Student: The target is a transcriptional repressor from Olsenella, possibly just one domain: MPTELRYSRQRAAIWEWIRDRRDHPTADEVYVALREQFPHLSLATVYRNLMVLSDQGKLRPVVAGDKVTRFDPNTAEHQHFRCTRCGRVLDVEAPEVGRAVRRLDLGTVGTLTDFSLCLEGVCTACAQVLEARGEALAPGM

The starting design is an 84-residue minibinder: QNFFENFENERNFEYIFLYFEHMLRREGYSYEEAQRMKGEIREAIRLFKERFGGYEYEYDDEDDDREYERMMREMFEFFLQLRQ

Folding the sequences together gives this model.
């Protein structure tokens, strides 16, 4: 007899693991984090559970400039920054970007349903490491 | 919940496509190549559903997730065979 309609122990564990994260994990990272707890966990079932969580409005996919899909439980509108040195994807608050995009006149091209922007650069942590290694003699920052 | 209900709305297709893209990347296809295959993948899913669309089960424990994984692998293999 089914005891929990639409409940999944795997999905609950994925949500508990991801809900407060801001490091934008990949599906592989979700799989690795939980595979010992769930020996039958597979990549397909990770994607299925992420789909259900997305349908519930709890998370959304993010694609950065490295063309890697990551997942973000922060569903309020914001943008992203990928560090080209360490690969971290960081949140950026730039609501003026969303407003500018929504003012676009697309003419006959189509109807805007979404957009994404990911900036590329060097994060402050990596910039500090570069400065300490070989950029310590560079002009002041 | 019917296994194939997950394939019928656009958001669910996007997540199925993300799984296919992941598997294609493992097969050596680039991101751009996988993106260009999106229409073929959608058609392969439609044809797969026609072939197996009477299959139903409920997701009520972890064993159902193993069946989902098997069906997703079979669907991906079906797509690869159609391309030959």
């Amino acid at each position: 007899m089914p005891t929990e309609l639409r409940y999944s122990r795997q999905r609950a564990a994925i949500w508990e693991w991801i809900r407060d994260r801001r490091d934008h994990p990949t599906a592989d990272e979700v799989y690795v984090a939980l595979r010992e707890q769930f020996p039958h966990l597979s990549l397909a079932t990770v994607y299925r559970n992420l789909m259900v969580l997305s349908d519930q409005g709890k998370l959304r996919p993010v694609v950065a400039g490295d063309k890697v899909t990551r997942f973000d439980p922060n569903t309020a509108e914001h943008q992203h920054f990928r560090c080209t040195r360490c690969g971290r994807v960081l949140d950026v608050e730039a609501p003026e970007v969303g407003r500018a995009v929504r003012r676009l006149d697309l003419g006959t091209v189509g109807t805007l349903t979404d957009f994404s922007l990911c900036l590329e650069g060097v994060c402050t942590a990596c910039a500090q490491v570069l400065e300490a290694r070989g950029e310590a003699l560079a002009p002041g920052m | 919940q019917n296994f194939f209900e997950n394939f019928e709305n656009e958001r669910n297709f996007e997540y199925i496509f993300l799984y296919f893209e992941h598997m294609l990347r493992r097969e050596g296809y680039s991101y751009e190549e996988a993106q260009r295959m999106k229409g073929e993948i959608r058609e392969a899913i439609r044809l797969f559903k026609e072939r197996f669309g009477g299959y139903e089960y409920e997701y009520d424990d972890e064993d159902d997730d193993r069946e989902y994984e098997r069906m997703m692998r079979e669907m991906f293999e079906f797509f690869l065979q159609l391309r030959q």

Where does it sit?

Tutor: Its first and third helices lie against a mostly helical patch that includes target Leu43, Ala44, Tyr47, Arg48 and Met51. The structures are modeled, so every binding effect is a prediction, not a measurement. Each variant mutates the template, the best binder so far, and is compared with it.

Student: I'm worried Tyr19Lys with Glu21Arg might wreck binding. Should I be?

Tutor: Yes, predicted binding worsens sharply, and the variant finds no reliable placement. In helix 1, Tyr19 rests on target Leu43, Ala44 and Tyr47, while Glu21 only grazes target Thr69. Putting a charge on that largely nonpolar patch is the likelier culprit, though neither mutation is isolated.

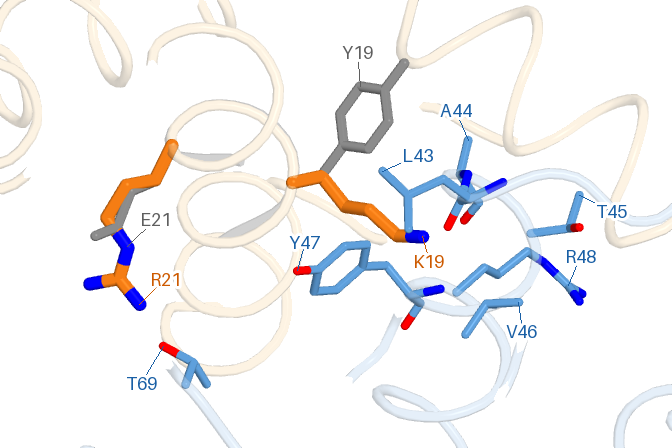
Tyr19Lys and Glu21Arg overlaid on the earlier pose near target Leu43, Ala44, Tyr47 and Thr69, with old side chains gray, new ones orange and target residues blue. Each close-up shows one of several predicted models, with close polar atoms joined by dashes; the text follows the consensus of the predictions, so the two can differ.

Student: Good or bad for binding: Tyr15Ala with Asp65Ser?

Tutor: Good, the models say, so this becomes the template. Tyr15 covered target Leu50, Met51, Ser54, Pro61 and Phe71; alanine touches just Arg48 and Met51. In helix 3, Ser65 trades a salt bridge with target Arg48 for a hydrogen bond to Gln10. The binder shifts, and its Arg11 forms a salt bridge with target Asp55. Less bulk may allow better seating, but either mutation could be responsible.

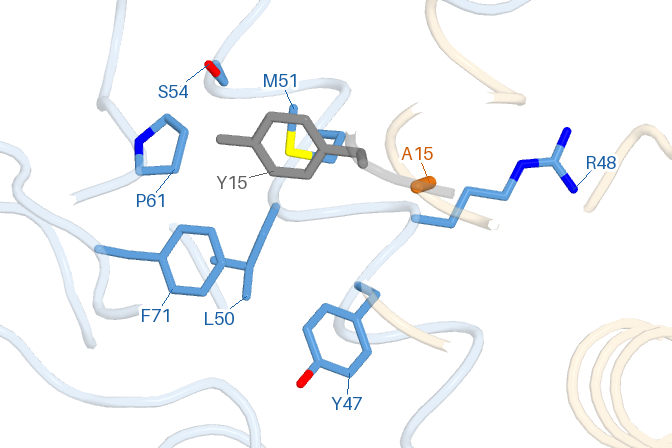
Tyr15Ala near target Arg48, Met51 and Phe71.

Student: How do Glu58Tyr and Tyr68Asp alter the interaction?

Tutor: It is predicted to weaken. Loop position 58 loses its faint contacts. Asp68 keeps tyrosine's target neighbors, Ala44, Thr45 and Arg48, adding a hydrogen bond and a salt bridge. Those may not repay losing the broad ring.

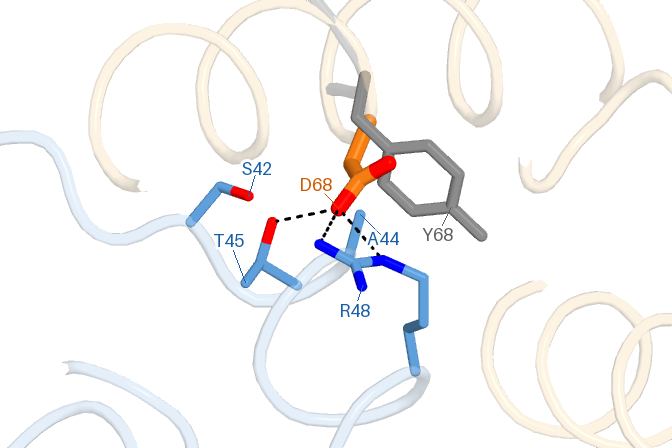
Tyr68Asp beside target Ala44, Thr45 and Arg48.

Student: After Leu18Val and Tyr57Gln, does binding go down?

Tutor: Yes, steeply in the prediction. Valine still meets target Tyr47 and Met51, but the binder moves and its Arg11 leaves target Met51 and Val52. Position 57 loses only a glancing touch on target Arg48. Valine, shorter and less suited to helices than leucine, is my suspect.

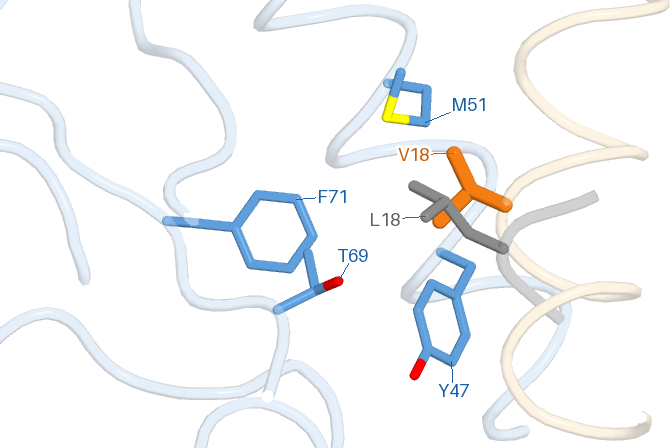
Leu18Val beside target Tyr47 and Met51.

Student: What's the likely effect of Phe7Lys with Tyr57Phe?

Tutor: Likely no real change. Lys7 replaces ring packing on target Asp55 with a salt bridge, perhaps an even trade. Phe57 brushes target Arg48 as tyrosine did.

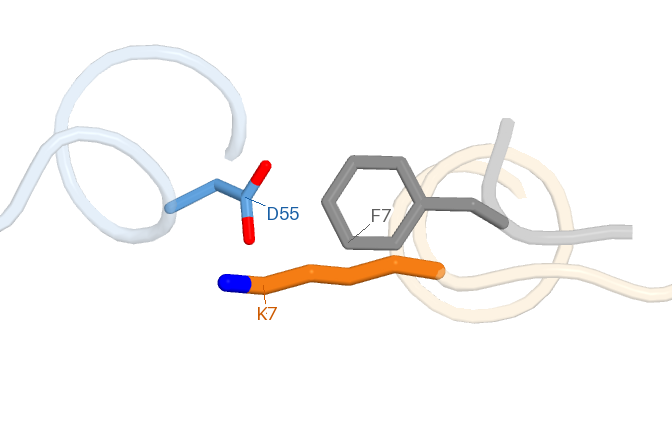
Phe7Lys next to target Asp55.

Student: Would Phe7His with Glu69Asp be worth keeping?

Tutor: Yes, predicted binding improves, and both enter the template. His7 keeps a ring against target Asp55 and adds a hydrogen bond, which suits a carboxylate. The shorter Asp69 stays on target Ser42 but loses a hydrogen bond to Ala44's backbone. Binder Tyr19, His22 and Arg26 also gain contacts with target Leu43, Tyr47 and Asp28, respectively. The credit can't be divided.

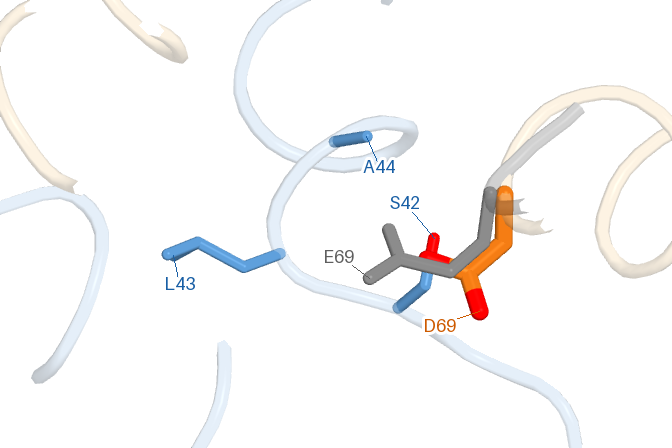
Glu69Asp near target Ser42 and Ala44.

Student: Should I worry about Asp61Asn with Glu62Asp?

Tutor: No, they seem to leave modeled binding alone. Loop position 61 has no stable contact either way. Shortening Glu62 loses its salt bridge to target Arg9, but a new one between binder Asp64 and target Arg48 may compensate.

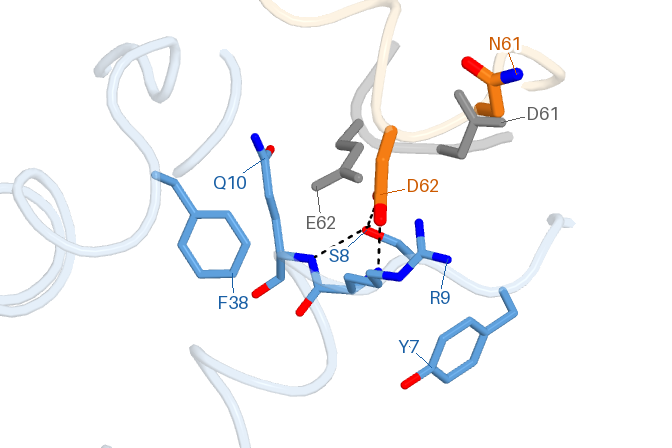
Asp61Asn and Glu62Asp near target Arg9 and Gln10.

Student: Good or bad: Tyr59Pro with Glu62Asp?

Tutor: Neither, by prediction. Proline gives up tyrosine's contacts with target Arg6 and Arg11, and Asp62 moves to target His40. Binder Asp61 picks up hydrogen bonds to target Ser8 and Arg9's backbone, suggesting an adaptable loop.

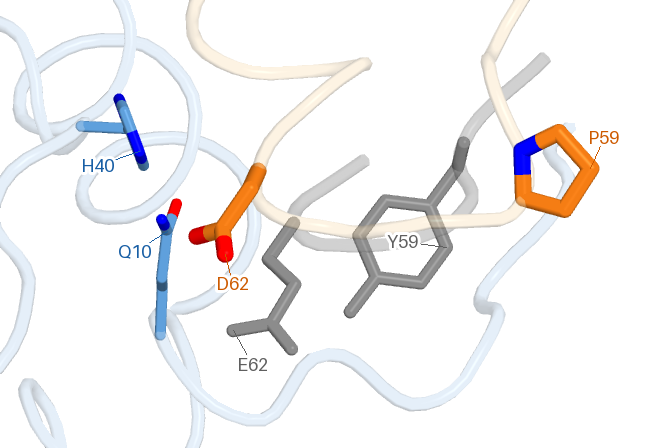
Tyr59Pro and Glu62Asp near target Gln10 and His40, with the old binder overlaid on the new pose.

Student: What do Leu18Thr and Glu62Pro do to the interaction?

Tutor: They greatly diminish it in the model. Thr18 keeps target Tyr47 but loses Met51, and Pro62 loses the bridge to target Arg9. The pose shifts, costing binder Tyr19, His22 and Arg26 contacts. Losing that bridge was tolerated before, so I suspect the small, polar threonine, although proline could also distort helix 3.

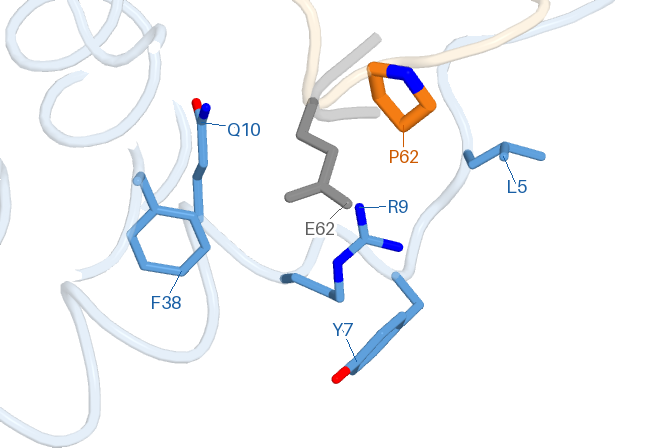
Glu62Pro near target Tyr7, Arg9 and Gln10.

Student: Does binding drop after Arg11Ala and Asp61Asn?

Tutor: No, it is expected to stay level. Ala11 still touches target Asp55 but loses the salt bridge and the packing on Met51 and Val52. Asn61 remains unengaged. The contacts don't explain why this costs so little.

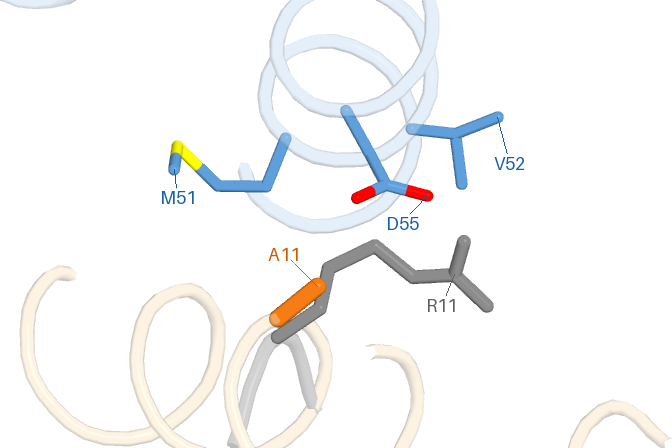
Arg11Ala beside target Met51, Val52 and Asp55.

Student: What's likely from Arg11Ala with Glu62Asp?

Tutor: Likely little change. Both salt bridges go, as does binder His7's hold on target Asp55. Asp62 lies against target His40, while binder Asp61 gains target Arg6 and Ser8, possibly offsetting the losses.

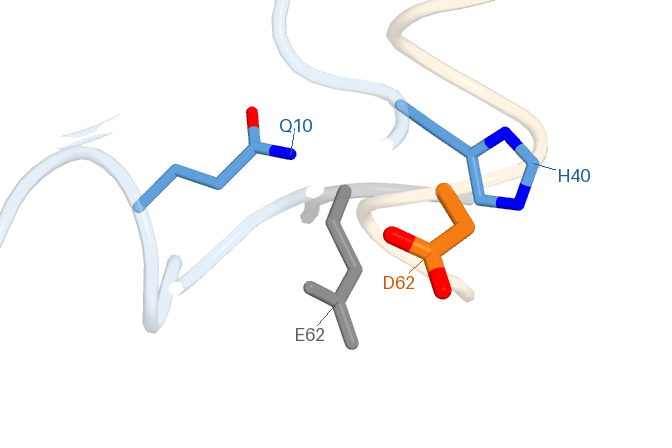
Glu62Asp near target Gln10 and His40, with the old binder overlaid on the new pose.

Student: Are Leu18Phe and Tyr57Phe worth adopting?

Tutor: No, predicted binding declines. Phe18 reaches beyond target Tyr47 and Met51 to Pro61 and Thr69, but binder Tyr19 loses target Leu43 and binder Arg26 loses target Asp28. Phe57 still skims target Arg48 and appeared in a neutral variant earlier, so the bulkier residue at 18 probably disturbs the fit.

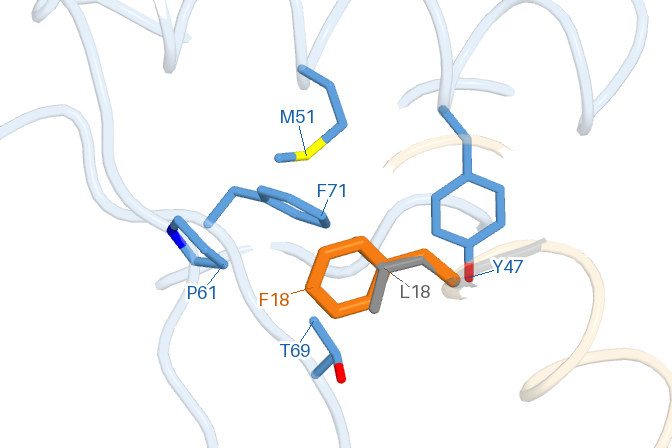
Leu18Phe among target Tyr47, Met51, Pro61 and Thr69.

Student: Should I fear Tyr31Glu with Asp60His?

Tutor: Yes, binding is predicted to worsen. In helix 2, Tyr31 lies on target Val63 and Lys67; glutamate keeps only Lys67. Loop position 60 is marginal either way. Lost nonpolar packing is a plausible cause.

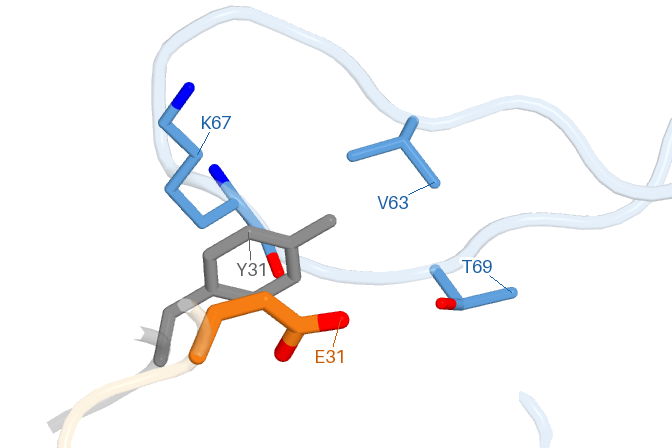
Tyr31Glu beside target Val63 and Lys67.

Student: Good or bad: His7Phe with Tyr68Trp?

Tutor: Bad, according to the model. Phe7 no longer holds target Asp55. Trp68 hydrogen-bonds to the backbone of target Ala44 and keeps Arg48, but loses Thr45. Either the missing histidine or the larger ring could be at fault.

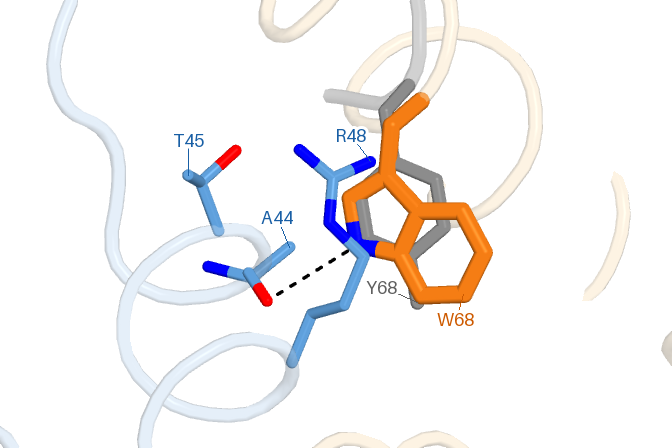
Tyr68Trp near target Ala44, Thr45 and Arg48.

Student: How do Asp61Glu and Ser65His affect the interaction?

Tutor: They leave it essentially unaltered in the prediction. The longer Glu61 reaches target Ser8, Arg9 and Gln10, forming a salt bridge with Arg9. His65 keeps serine's hydrogen bond to target Gln10 and adds packing on Thr45. Such polar contacts may barely outcompete water.

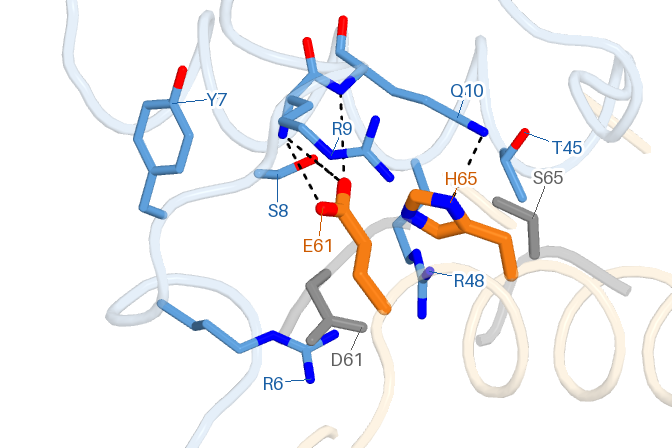
Asp61Glu and Ser65His near target Ser8, Arg9, Gln10 and Thr45.

Student: Does binding fall after Arg25Pro and Tyr68Glu?

Tutor: Yes, the predicted fall is large. Pro25 loses arginine's hydrogen bond to the backbone of target Lys67 and probably strains helix 1, where Tyr19, His22 and Arg26 all shed contacts. Glu68, like aspartate earlier, bonds to target Thr45 and Arg48 but sacrifices the ring. Both may contribute.

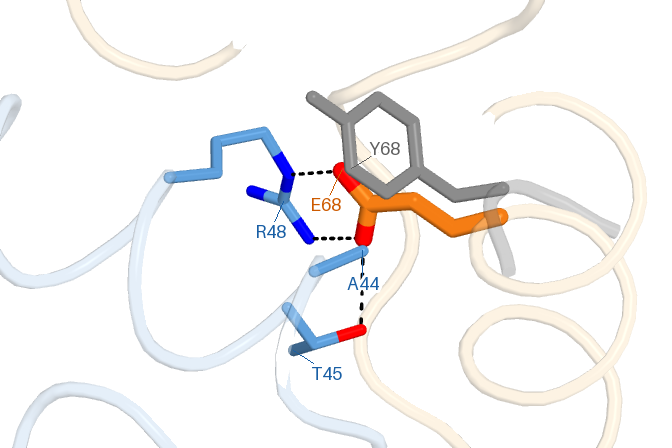
Tyr68Glu beside target Ala44, Thr45 and Arg48.

Student: What's the likely effect of Tyr59Asp with Asp61Leu?

Tutor: Likely no appreciable change. Position 59 exchanges target Arg6 and Arg11 for a salt bridge with Arg48, and Leu61 hardly reaches target Arg6. Again the loop seems forgiving.

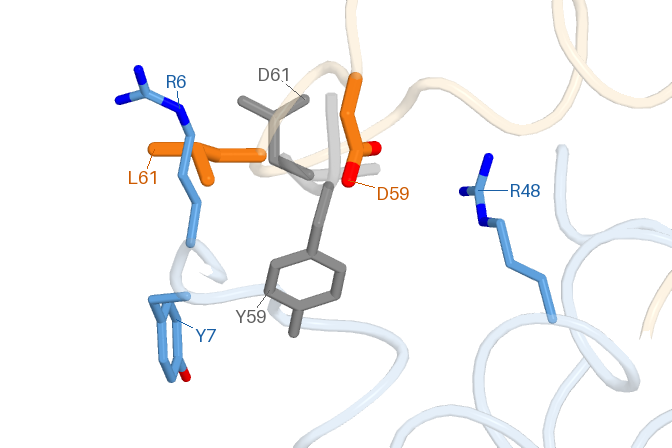
Tyr59Asp and Asp61Leu near target Arg6 and Arg48, with the old binder overlaid on the new pose.

Student: Which design comes out best?

Tutor: The template carrying Phe7His, Tyr15Ala, Asp65Ser and Glu69Asp, which has a confidently modeled interface and better predicted binding than the start: QNFFENHENERNFEAIFLYFEHMLRREGYSYEEAQRMKGEIREAIRLFKERFGGYEYEYDDEDDSREYDRMMREMFEFFLQLRQ

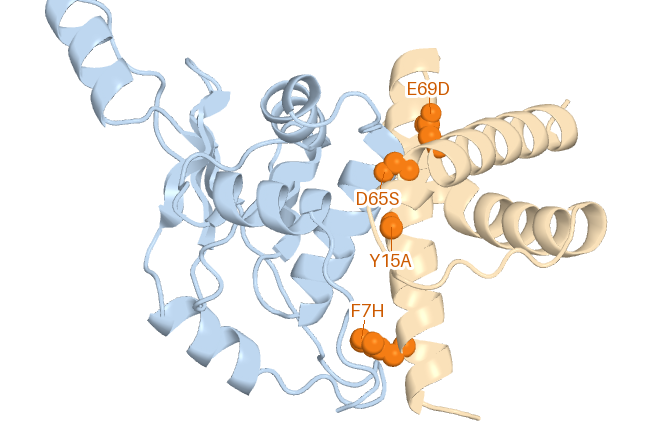
The final complex, with the target pale blue, the binder pale orange and side chains that differ from the start as orange spheres.

Student: So what does this target want from a binder?

Tutor: Since the mutations come in pairs, single-position preferences are inferences. The predictions favor nonpolar packing around target Leu43, Ala44, Tyr47 and Met51, supplied by a medium-sized leucine at binder position 18 and tyrosines at 19 and 68. Binder Tyr31 covers target Val63, while His22, Arg25 and Arg26 add polar links.

They also favor small Ala15 together with Ser65, and hydrogen-bonding His7 together with Asp69. Binder positions 11, 59, 61 and 62 look tolerant, and extra salt bridges there bring no clear predicted gain. The models argue against charges in place of Tyr19, Tyr31 or Tyr68, a smaller or bulkier residue at 18, and proline in helix 1.